User: What surface does this nanobody cover on its target, a CBS domain-containing protein from Gammaproteobacteria?

Target: MSLAEIMSTRVVSVHLDDSIQSLRELFDATGFHHLLVVQNNRVEGIISDRDLLKNISPFVDTISEKQRDRATLDRRAHQIMTREVITLSPQHKIVDAIHLFNNHKISCIPVVNAEKQPVGMVSWRDVMAFMEQRVQAKKA

Starting nanobody: QLQLVESGGGLVQAGGSLRLSCTASGSYNLMGWFRQGPGKEREFVAVIKLRTGKVYYVDSVKGRFTISRDNAKNTLYLQMNSLKSEDTAVYYCAANQYRKPIRVYWGKGTRVTVSS

Backbone model:
């Protein structure tokens, strides 16, 4: 079973210099949990919604917010992203993704083409959804 | 008071093009497009940050779809080229404002059907 068959193609890419404010707005608008950071349409990093929250003041959008709290929204994608991004190709198998999830502390794996452009992502949830479908098909 | 009105949907053959429009009254932070295919959940397509003009797309439409706006007409556009059958959906214009609590305003949708 290839990753092309199970991966999510709902992937959004952002640039190195995009601000945390723009990233937060994008997470809110899309409901995605990860964004890919690209340069020249090649993957340079990954940002989770959890990573974003760790890098803004807890007082932003509260009654206690001050200008210095708001200023944390001016940080850039490249300043908070995870740089060591493990990727796979669409031709890789689901077992390759499972192996990486078991041997690395990662929650999703970008899927890139031969030009290293992002074409999808695979998460543990994608793997579990496929395994559930396989179980249901056996019971039929 | 706060109205989003979509237009430009229709039937088109695969490989064809359509241009969707969204006329909006009011002042917004973000405007964008979502779509809902048959039996599927509504999904993000594209968004523009109105202050800066910065745009973001779901990667599956990059190079095929272009979001833009006409400030004089207060109109948001989605140019859809190289259409595929999987692009068949009801397309919704959406917007939010700067004010708290953040609310998303939705249009009623315009149907796009791509025949193979």
């Amino acid at each position: 079973m290839s990753l092309a068959e199970i991966m999510s193609t709902r992937v959004v890419s952002v640039h190195l210099d995009d601000s945390i404010q723009s990233l937060r707005e994008l997470f809110d608008a899309t409901g995605f949990h990860h964004l890919l950071v690209v340069q020249n349409n090649r993957v340079e990093g990954i940002i989770s919604d959890r990573d974003l929250l760790k890098n803004i003041s807890p007082f932003v959008d509260t009654i206690s917010e001050k200008q210095r709290d708001r200023a944390t929204l001016d940080r850039r994608a490249h300043q908070i992203m995870t740089r060591e991004v493990i990727t796979l190709s669409p031709q890789h198998k689901i077992v390759d993704a499972i192996h990486l999830f078991n041997n690395h502390k990662i929650s999703c794996i970008p899927v890139v083409n031969a030009e290293k452009q992002p074409v999808g992502m695979v998460s543990w949830r994608d793997v579990m959804a496929f395994m559930e479908q396989r179980v249901q098909a056996k019971k039929a | 008071q706060l109205q989003l009105v979509e237009s430009g949907g229709g039937l088109v053959q695969a490989g064809g093009s359509l241009r969707l429009s969204c006329t909006a009254s009011g002042s917004y932070n973000l405007m964008g497009w979502f779509r809902q295919g048959p039996g599927k959940e509504r999904e993000f397509v594209a968004v523009i940050k109105l202050r800066t003009g910065k745009v973001y797309y779901v990667d599956s439409v990059k190079g095929r779809f272009t979001i833009s706006r006409d400030n004089a007409k207060n109109t948001l556009y989605l140019q859809m080229n190289s259409l595929k059958s999987e692009d068949t959906a009801v397309y919704y214009c959406a917007a939010n404002q700067y004010r708290k609590p953040i609310r998303v305003y939705w249009g009623k949708g315009t149907r796009v059907t791509v025949s193979s």

Expert: It covers a loop stretch from target Arg10 to Asp18, the helix carrying Ser22, Glu25, Leu26 and Thr30, and a separate loop at Asp61. This surface mixes acidic side chains with nonpolar ones. Numbering is sequential along each chain and follows no antibody scheme. All structures and effects here are computed predictions, not measurements.

User: What does Lys49Gln+Tyr56Arg do to the nanobody?

Expert: It brings a large predicted loss, so the start remains the working design. Binder Lys49 hydrogen-bonds to target Ser22 and forms a salt bridge with Glu25. Binder Tyr56 lies against target Val14, Asp18 and Leu26 and hydrogen-bonds to Asp18. The mutant has no reliable placement on the target, and either substitution could be responsible.

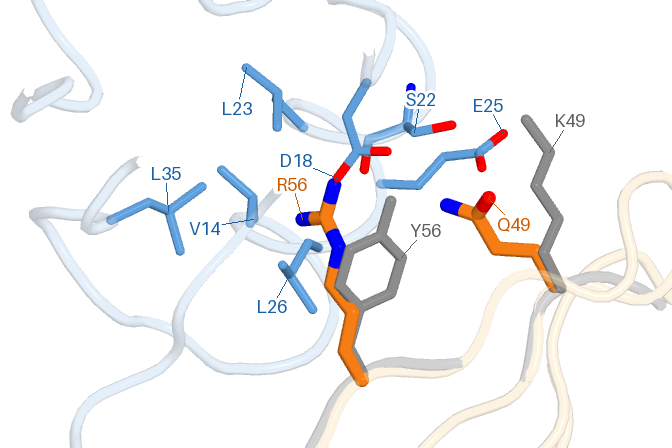
Lys49Gln+Tyr56Arg is overlaid on the earlier pose near target Asp18, Ser22 and Glu25, with old side chains gray, new ones orange and target residues blue. Here and below, any dashes link polar atoms that lie close in one sampled model; the text counts only contacts that most of the models share.

User: How about Asn29Lys+Arg103Lys?

Expert: This mutant ranks better and becomes the working design. Binder Asn29 gives up a hydrogen bond to target Glu25, while neither lysine makes a lasting contact, and nor does the original Arg103. Elsewhere, binder Tyr98 gains packing and a hydrogen bond with target Asp28. The benefit may be indirect, and neither substitution can take sole credit.

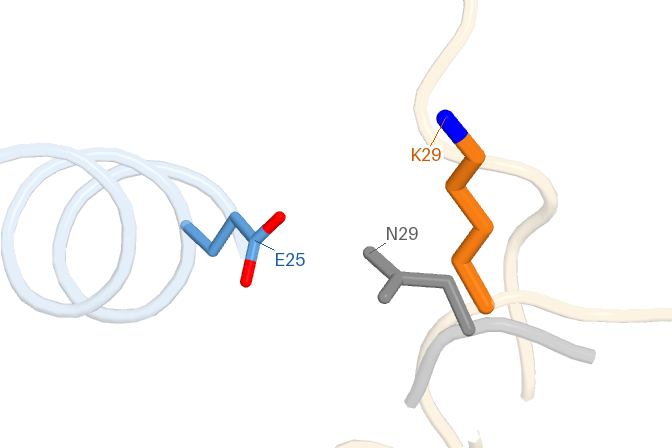
Asn29Lys is shown with target Glu25.

User: And Leu30Ile+Tyr56Val?

Expert: Predicted binding is far weaker. In the working design, binder Leu30 rests on target Glu25, and binder Tyr56 spans target Val14, Asp18, Ser22 and Leu26. Both replacements are nonpolar, but valine lacks the ring and its hydroxyl, and isoleucine branches closer to the backbone. The mutant's pose is too uncertain to show which matters.

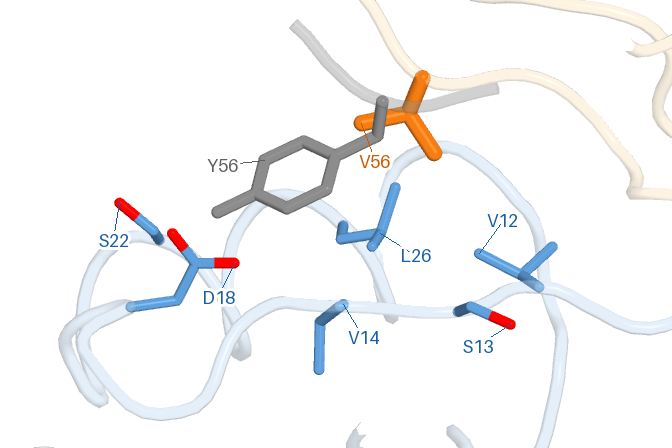
Tyr56Val is shown among target Val14, Asp18, Ser22 and Leu26.

User: What happens with Leu30Val alone?

Expert: It ranks far worse. Leucine's contact with target Glu25 gives way to a complex that cannot be modelled with confidence. The shorter, beta-branched valine may fail to reach the helix or may disturb the binder's own loop, though one contact hardly explains so large an effect.

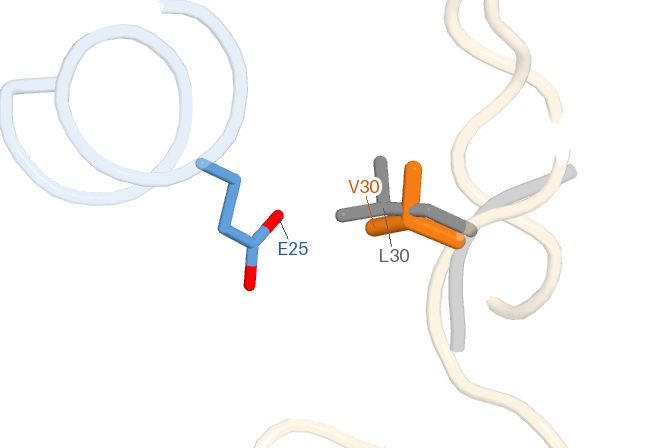
Leu30Val is shown beside target Glu25.

User: What about Tyr98Asp?

Expert: That is a predicted loss. Binder Tyr98 lies along target Arg24, Glu25 and Asp28, hydrogen-bonding to Arg24 and Asp28, whereas aspartate holds no contact. A short, negative side chain probably suits this largely acidic patch poorly. Binder Lys29 now touches target Glu25 and binder Lys100 forms a salt bridge with target Asp61, but these do not compensate.

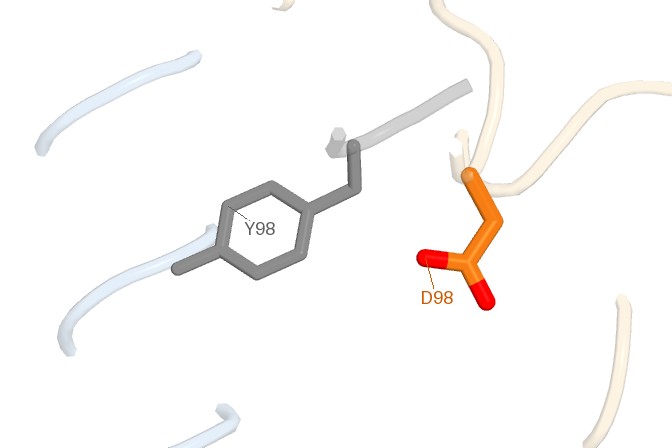
Tyr98Asp is shown with the old binder overlaid on the new pose and no target residue near enough to draw.

User: How does Tyr56Met fare?

Expert: It is expected to be a far weaker binder. Tyrosine's packing and its hydrogen bond to target Asp18 are replaced by no dependable pose. This single substitution shows that position 56 matters in itself, and suggests that a flexible nonpolar chain cannot stand in for a rigid ring with a polar tip.

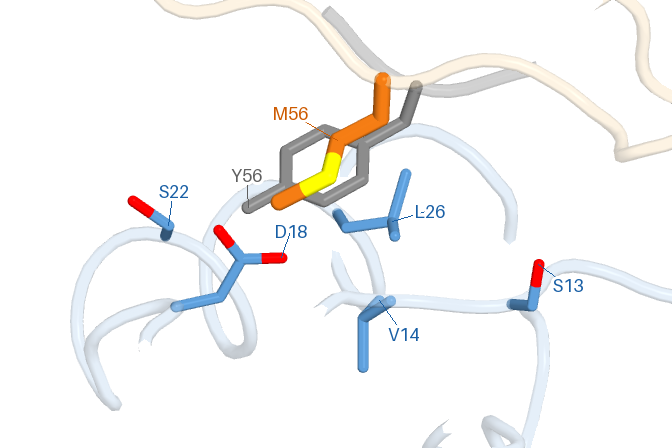
Tyr56Met is shown near target Val14, Asp18, Ser22 and Leu26.

User: And Leu30His?

Expert: It ranks about the same, and the working design keeps leucine. Histidine still leans on target Glu25 and adds a hydrogen bond to it, while binder Lys49 loses its bond to target Ser22. Those changes may cancel. Since histidine is tolerated where valine is not, reach or shape seems to count for more than hydrophobicity.

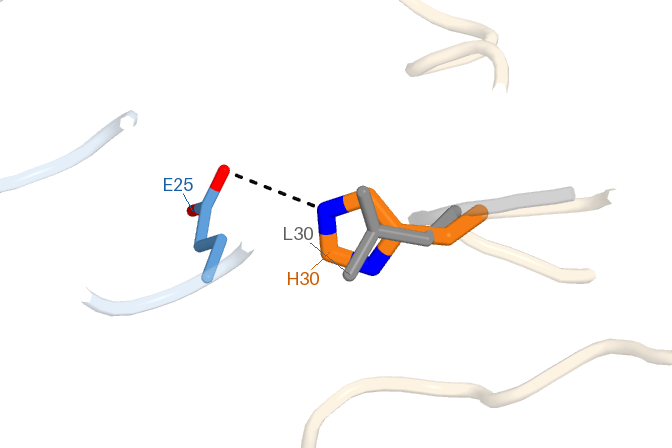
Leu30His is shown next to target Glu25.

User: What does Tyr56Met+Tyr98Thr give?

Expert: A large predicted loss. It removes the ring beside target Asp18 and Leu26 and the ring along Arg24, Glu25 and Asp28, leaving no trustworthy pose. Tyr56Met is already very costly alone, so this says little about threonine.

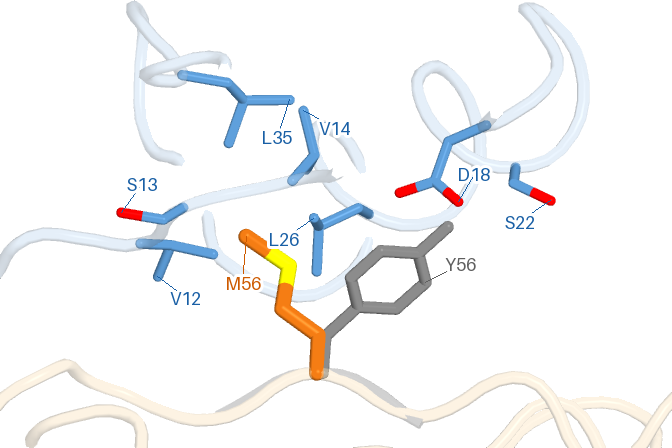
Tyr56Met is overlaid on the earlier pose near target Val14, Asp18 and Leu26.

User: What about Asn96Phe?

Expert: Predicted binding is stronger, and Phe96 joins Lys29 and Lys103 in the working design. Asparagine has no consistent partner, but phenylalanine settles against target Ala29, whose small methyl group plausibly leaves room for a ring to cover it. Nearby, binder Tyr98 trades its hydrogen bonds to target Arg24 and Asp28 for one to the Glu25 backbone, and binder Leu30 eases off Glu25.

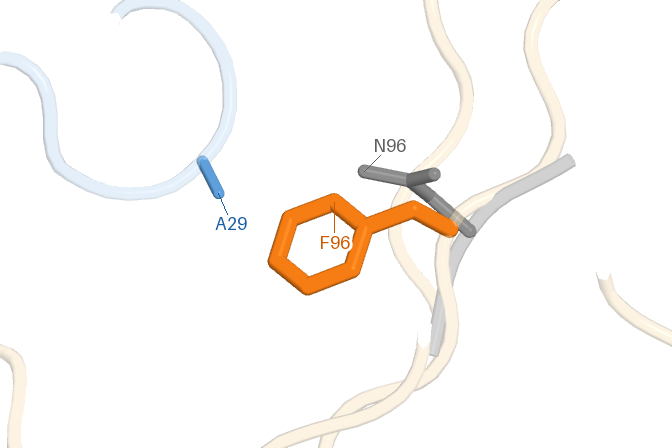
Asn96Phe is shown with target Ala29.

User: And Phe96Ile+Lys100Ser?

Expert: This mutant ranks far worse. Isoleucine still touches target Ala29, but serine loses lysine's packing and backbone hydrogen bond at target Asp61. Binder Tyr98 returns to bonding with target Arg24 and Asp28. Poorer coverage of Ala29, the missing Asp61 contact, or both could explain the drop.

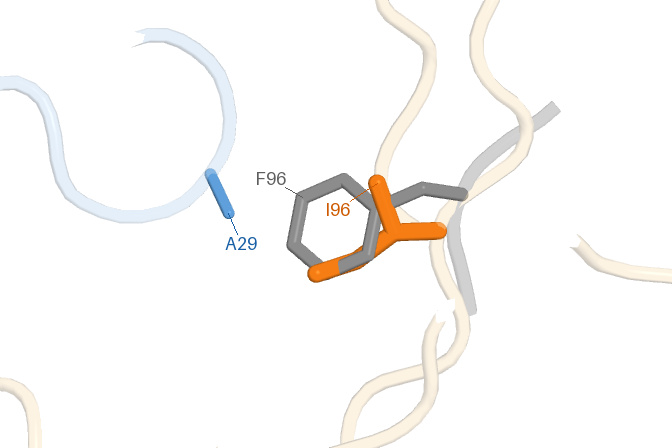
Phe96Ile is shown beside target Ala29.

User: How does Tyr98Phe+Lys100Gly compare?

Expert: Predicted binding is essentially unchanged, so the working design stays. Binder Phe98 keeps contact with target Glu25, without tyrosine's hydrogen bond or its Asp28 contact, and glycine lets go of target Asp61. Lys100 therefore looks dispensable here. That casts suspicion on Phe96Ile in the previous mutant, without isolating it.

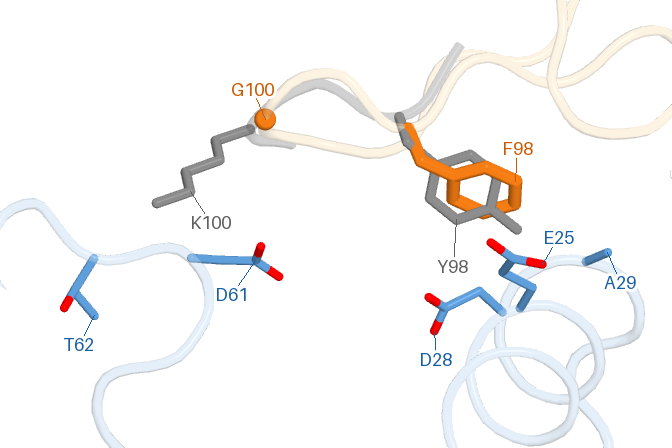
Tyr98Phe+Lys100Gly is shown with target Glu25, Asp28 and Asp61.

User: What does Tyr56Thr do?

Expert: It causes a large predicted loss. Threonine touches only target Leu26, giving up Val14, Ser22 and Asp18, hydrogen bond included. Binder Lys49 also loses its bond to Ser22, and binder Tyr98 its contact with target Asp28. A hydroxyl on so short a side chain apparently cannot reach what tyrosine does.

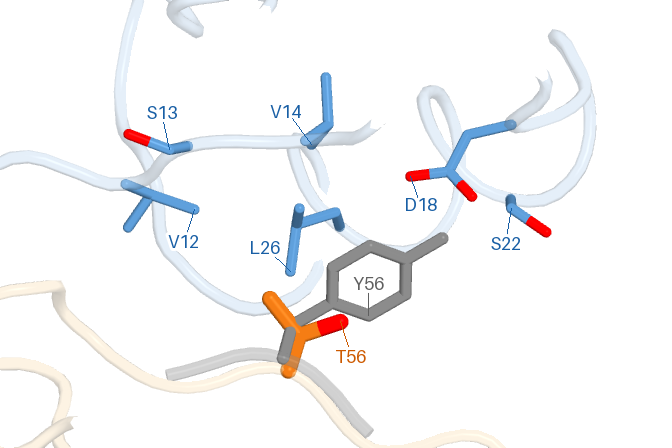
Tyr56Thr is shown among target Val14, Asp18, Ser22 and Leu26.

User: And Lys49Phe?

Expert: It ranks about level and is not carried forward. Lysine's hydrogen bond to target Ser22 and salt bridge with Glu25 become ring packing against the same residues, and binder Lys29 gains contact with Glu25. The added packing may offset the lost polar bonds.

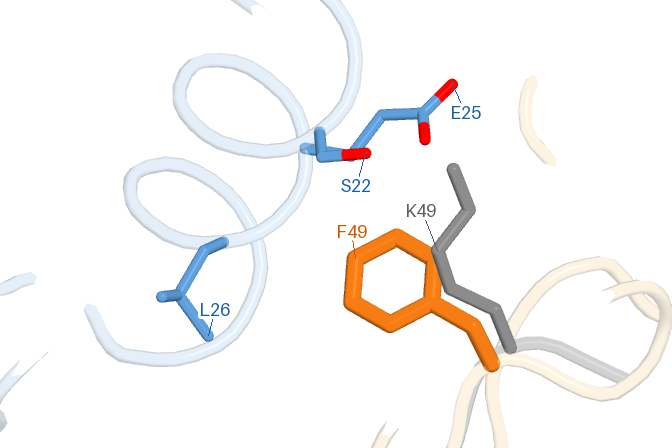
Lys49Phe is shown with target Ser22, Glu25 and Leu26.

User: What about Ile102Arg?

Expert: There is no clear predicted change, so isoleucine stays. It only grazes target Asp28, whereas arginine lies against that residue, forms a salt bridge and hydrogen-bonds to its backbone. Binder Leu30 also regains target Glu25, and binder Tyr98 bonds to Asp28. These extra contacts do not explain the flat result, though stripping water from charged groups may cost what their pairing returns.

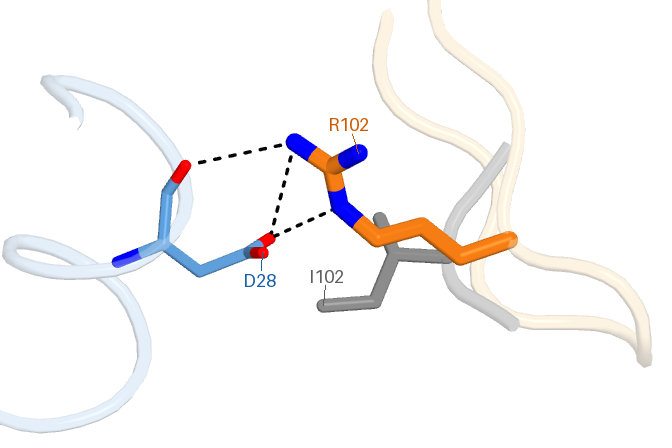
Ile102Arg is shown beside target Asp28.

User: How does Lys54Tyr fare?

Expert: It is expected to be a weaker binder. Binder Lys54 forms a salt bridge with target Asp18, and tyrosine offers a hydrogen bond and packing instead. Since contact persists, the positive charge is probably what matters.

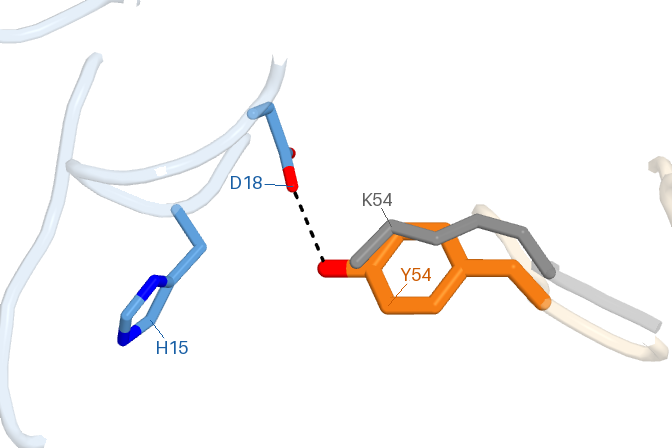
Lys54Tyr is shown with target His15 and Asp18.

User: And Leu30Asn+Tyr56Arg?

Expert: Predicted binding is far weaker, and the mutant's placement is unreliable. Binder Leu30 only brushes target Glu25 and Ala29 in the working design, while Tyr56 makes its broad contact. Arginine might pair with target Asp18 but probably fits Val14 and Leu26 poorly. Asparagine's share cannot be separated.

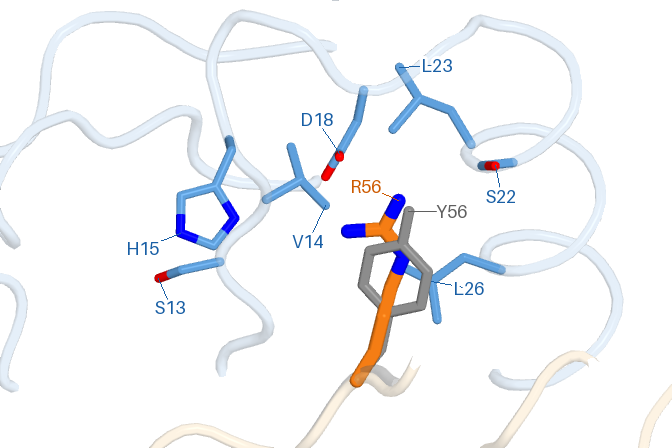
Tyr56Arg is overlaid on the earlier pose near target Val14, Asp18, Ser22 and Leu26.

User: What about Leu30Asn+Tyr98Lys?

Expert: It ranks far worse. Leucine's light contact and tyrosine's hold on target Glu25 and Asp28 give way to no credible pose. A positive charge near those acids is evidently not enough in this pair, and the cause may be the missing ring, a disturbed loop around binder position 30, or both.

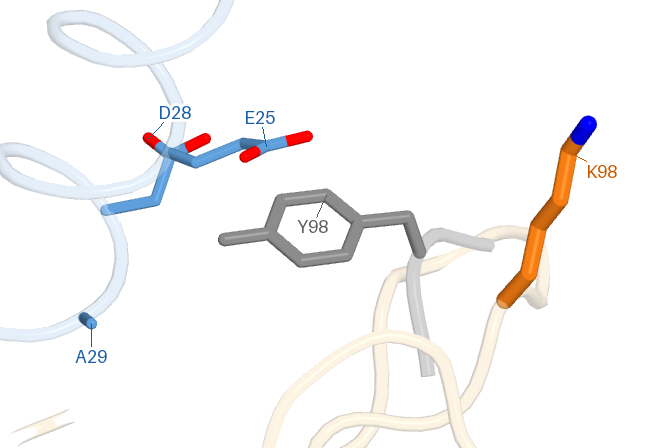
Tyr98Lys is overlaid on the earlier pose near target Glu25, Asp28 and Ala29.

User: And Tyr98Phe+Val104Ser?

Expert: This is a predicted gain, and it becomes the working design. Binder Phe98 loses the hydrogen bond to the target Glu25 backbone but still lies against Glu25 and Asp28, suggesting that the ring matters more than the hydroxyl. Binder position 104 has no stable target contact before or after. The contacts leave the gain unexplained, and neither substitution is tested alone.

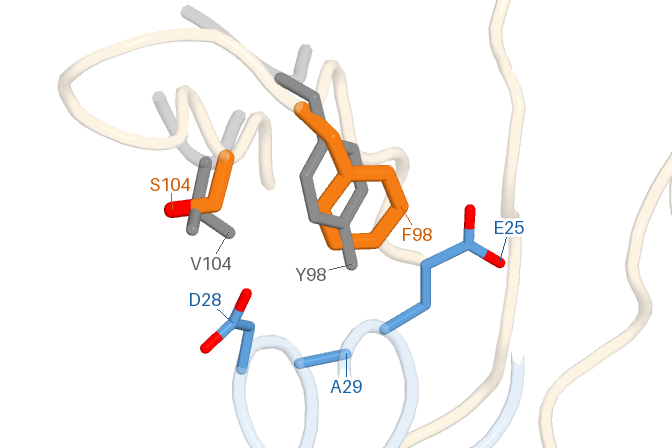
Tyr98Phe+Val104Ser is shown with target Glu25, Asp28 and Ala29.

User: Which design ranks best overall?

Expert: The one carrying Asn29Lys+Asn96Phe+Tyr98Phe+Arg103Lys+Val104Ser. It ranks far better than the start, and its interface is predicted with confidence.

Final nanobody: QLQLVESGGGLVQAGGSLRLSCTASGSYKLMGWFRQGPGKEREFVAVIKLRTGKVYYVDSVKGRFTISRDNAKNTLYLQMNSLKSEDTAVYYCAAFQFRKPIKSYWGKGTRVTVSS

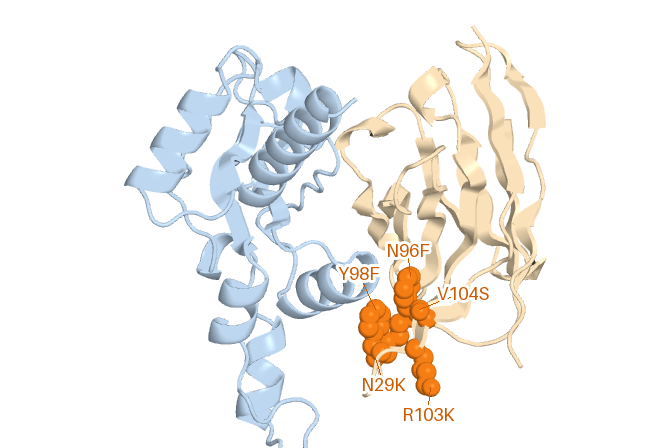
The whole final complex is shown with the target pale blue, the binder pale orange and side chains that differ from the start as orange spheres.

User: What does this target want from a binder?

Expert: The predictions favor aromatic rings along its helix and neighboring loop: binder Tyr56 over target Val14, Asp18 and Leu26, binder Phe96 on target Ala29, and phenylalanine or tyrosine at binder position 98 against target Glu25 and Asp28. They also favor a positive charge at binder position 54, facing target Asp18.

Other contacts appear in both the starting and final designs but are never varied. Binder Phe44 covers target Val12 and Thr30, binder Glu43 and Val58 touch target Arg10, and binder Asp59 hydrogen-bonds to target Val11 and Ser13.

On the binder, position 49 accepts lysine or phenylalanine, and position 30 accepts leucine or histidine. The predictions argue against replacing Tyr56 with nonaromatic side chains, and against valine at 30 or aspartate at 98. Extra polar bonds, as with arginine at 102, do not necessarily strengthen predicted binding.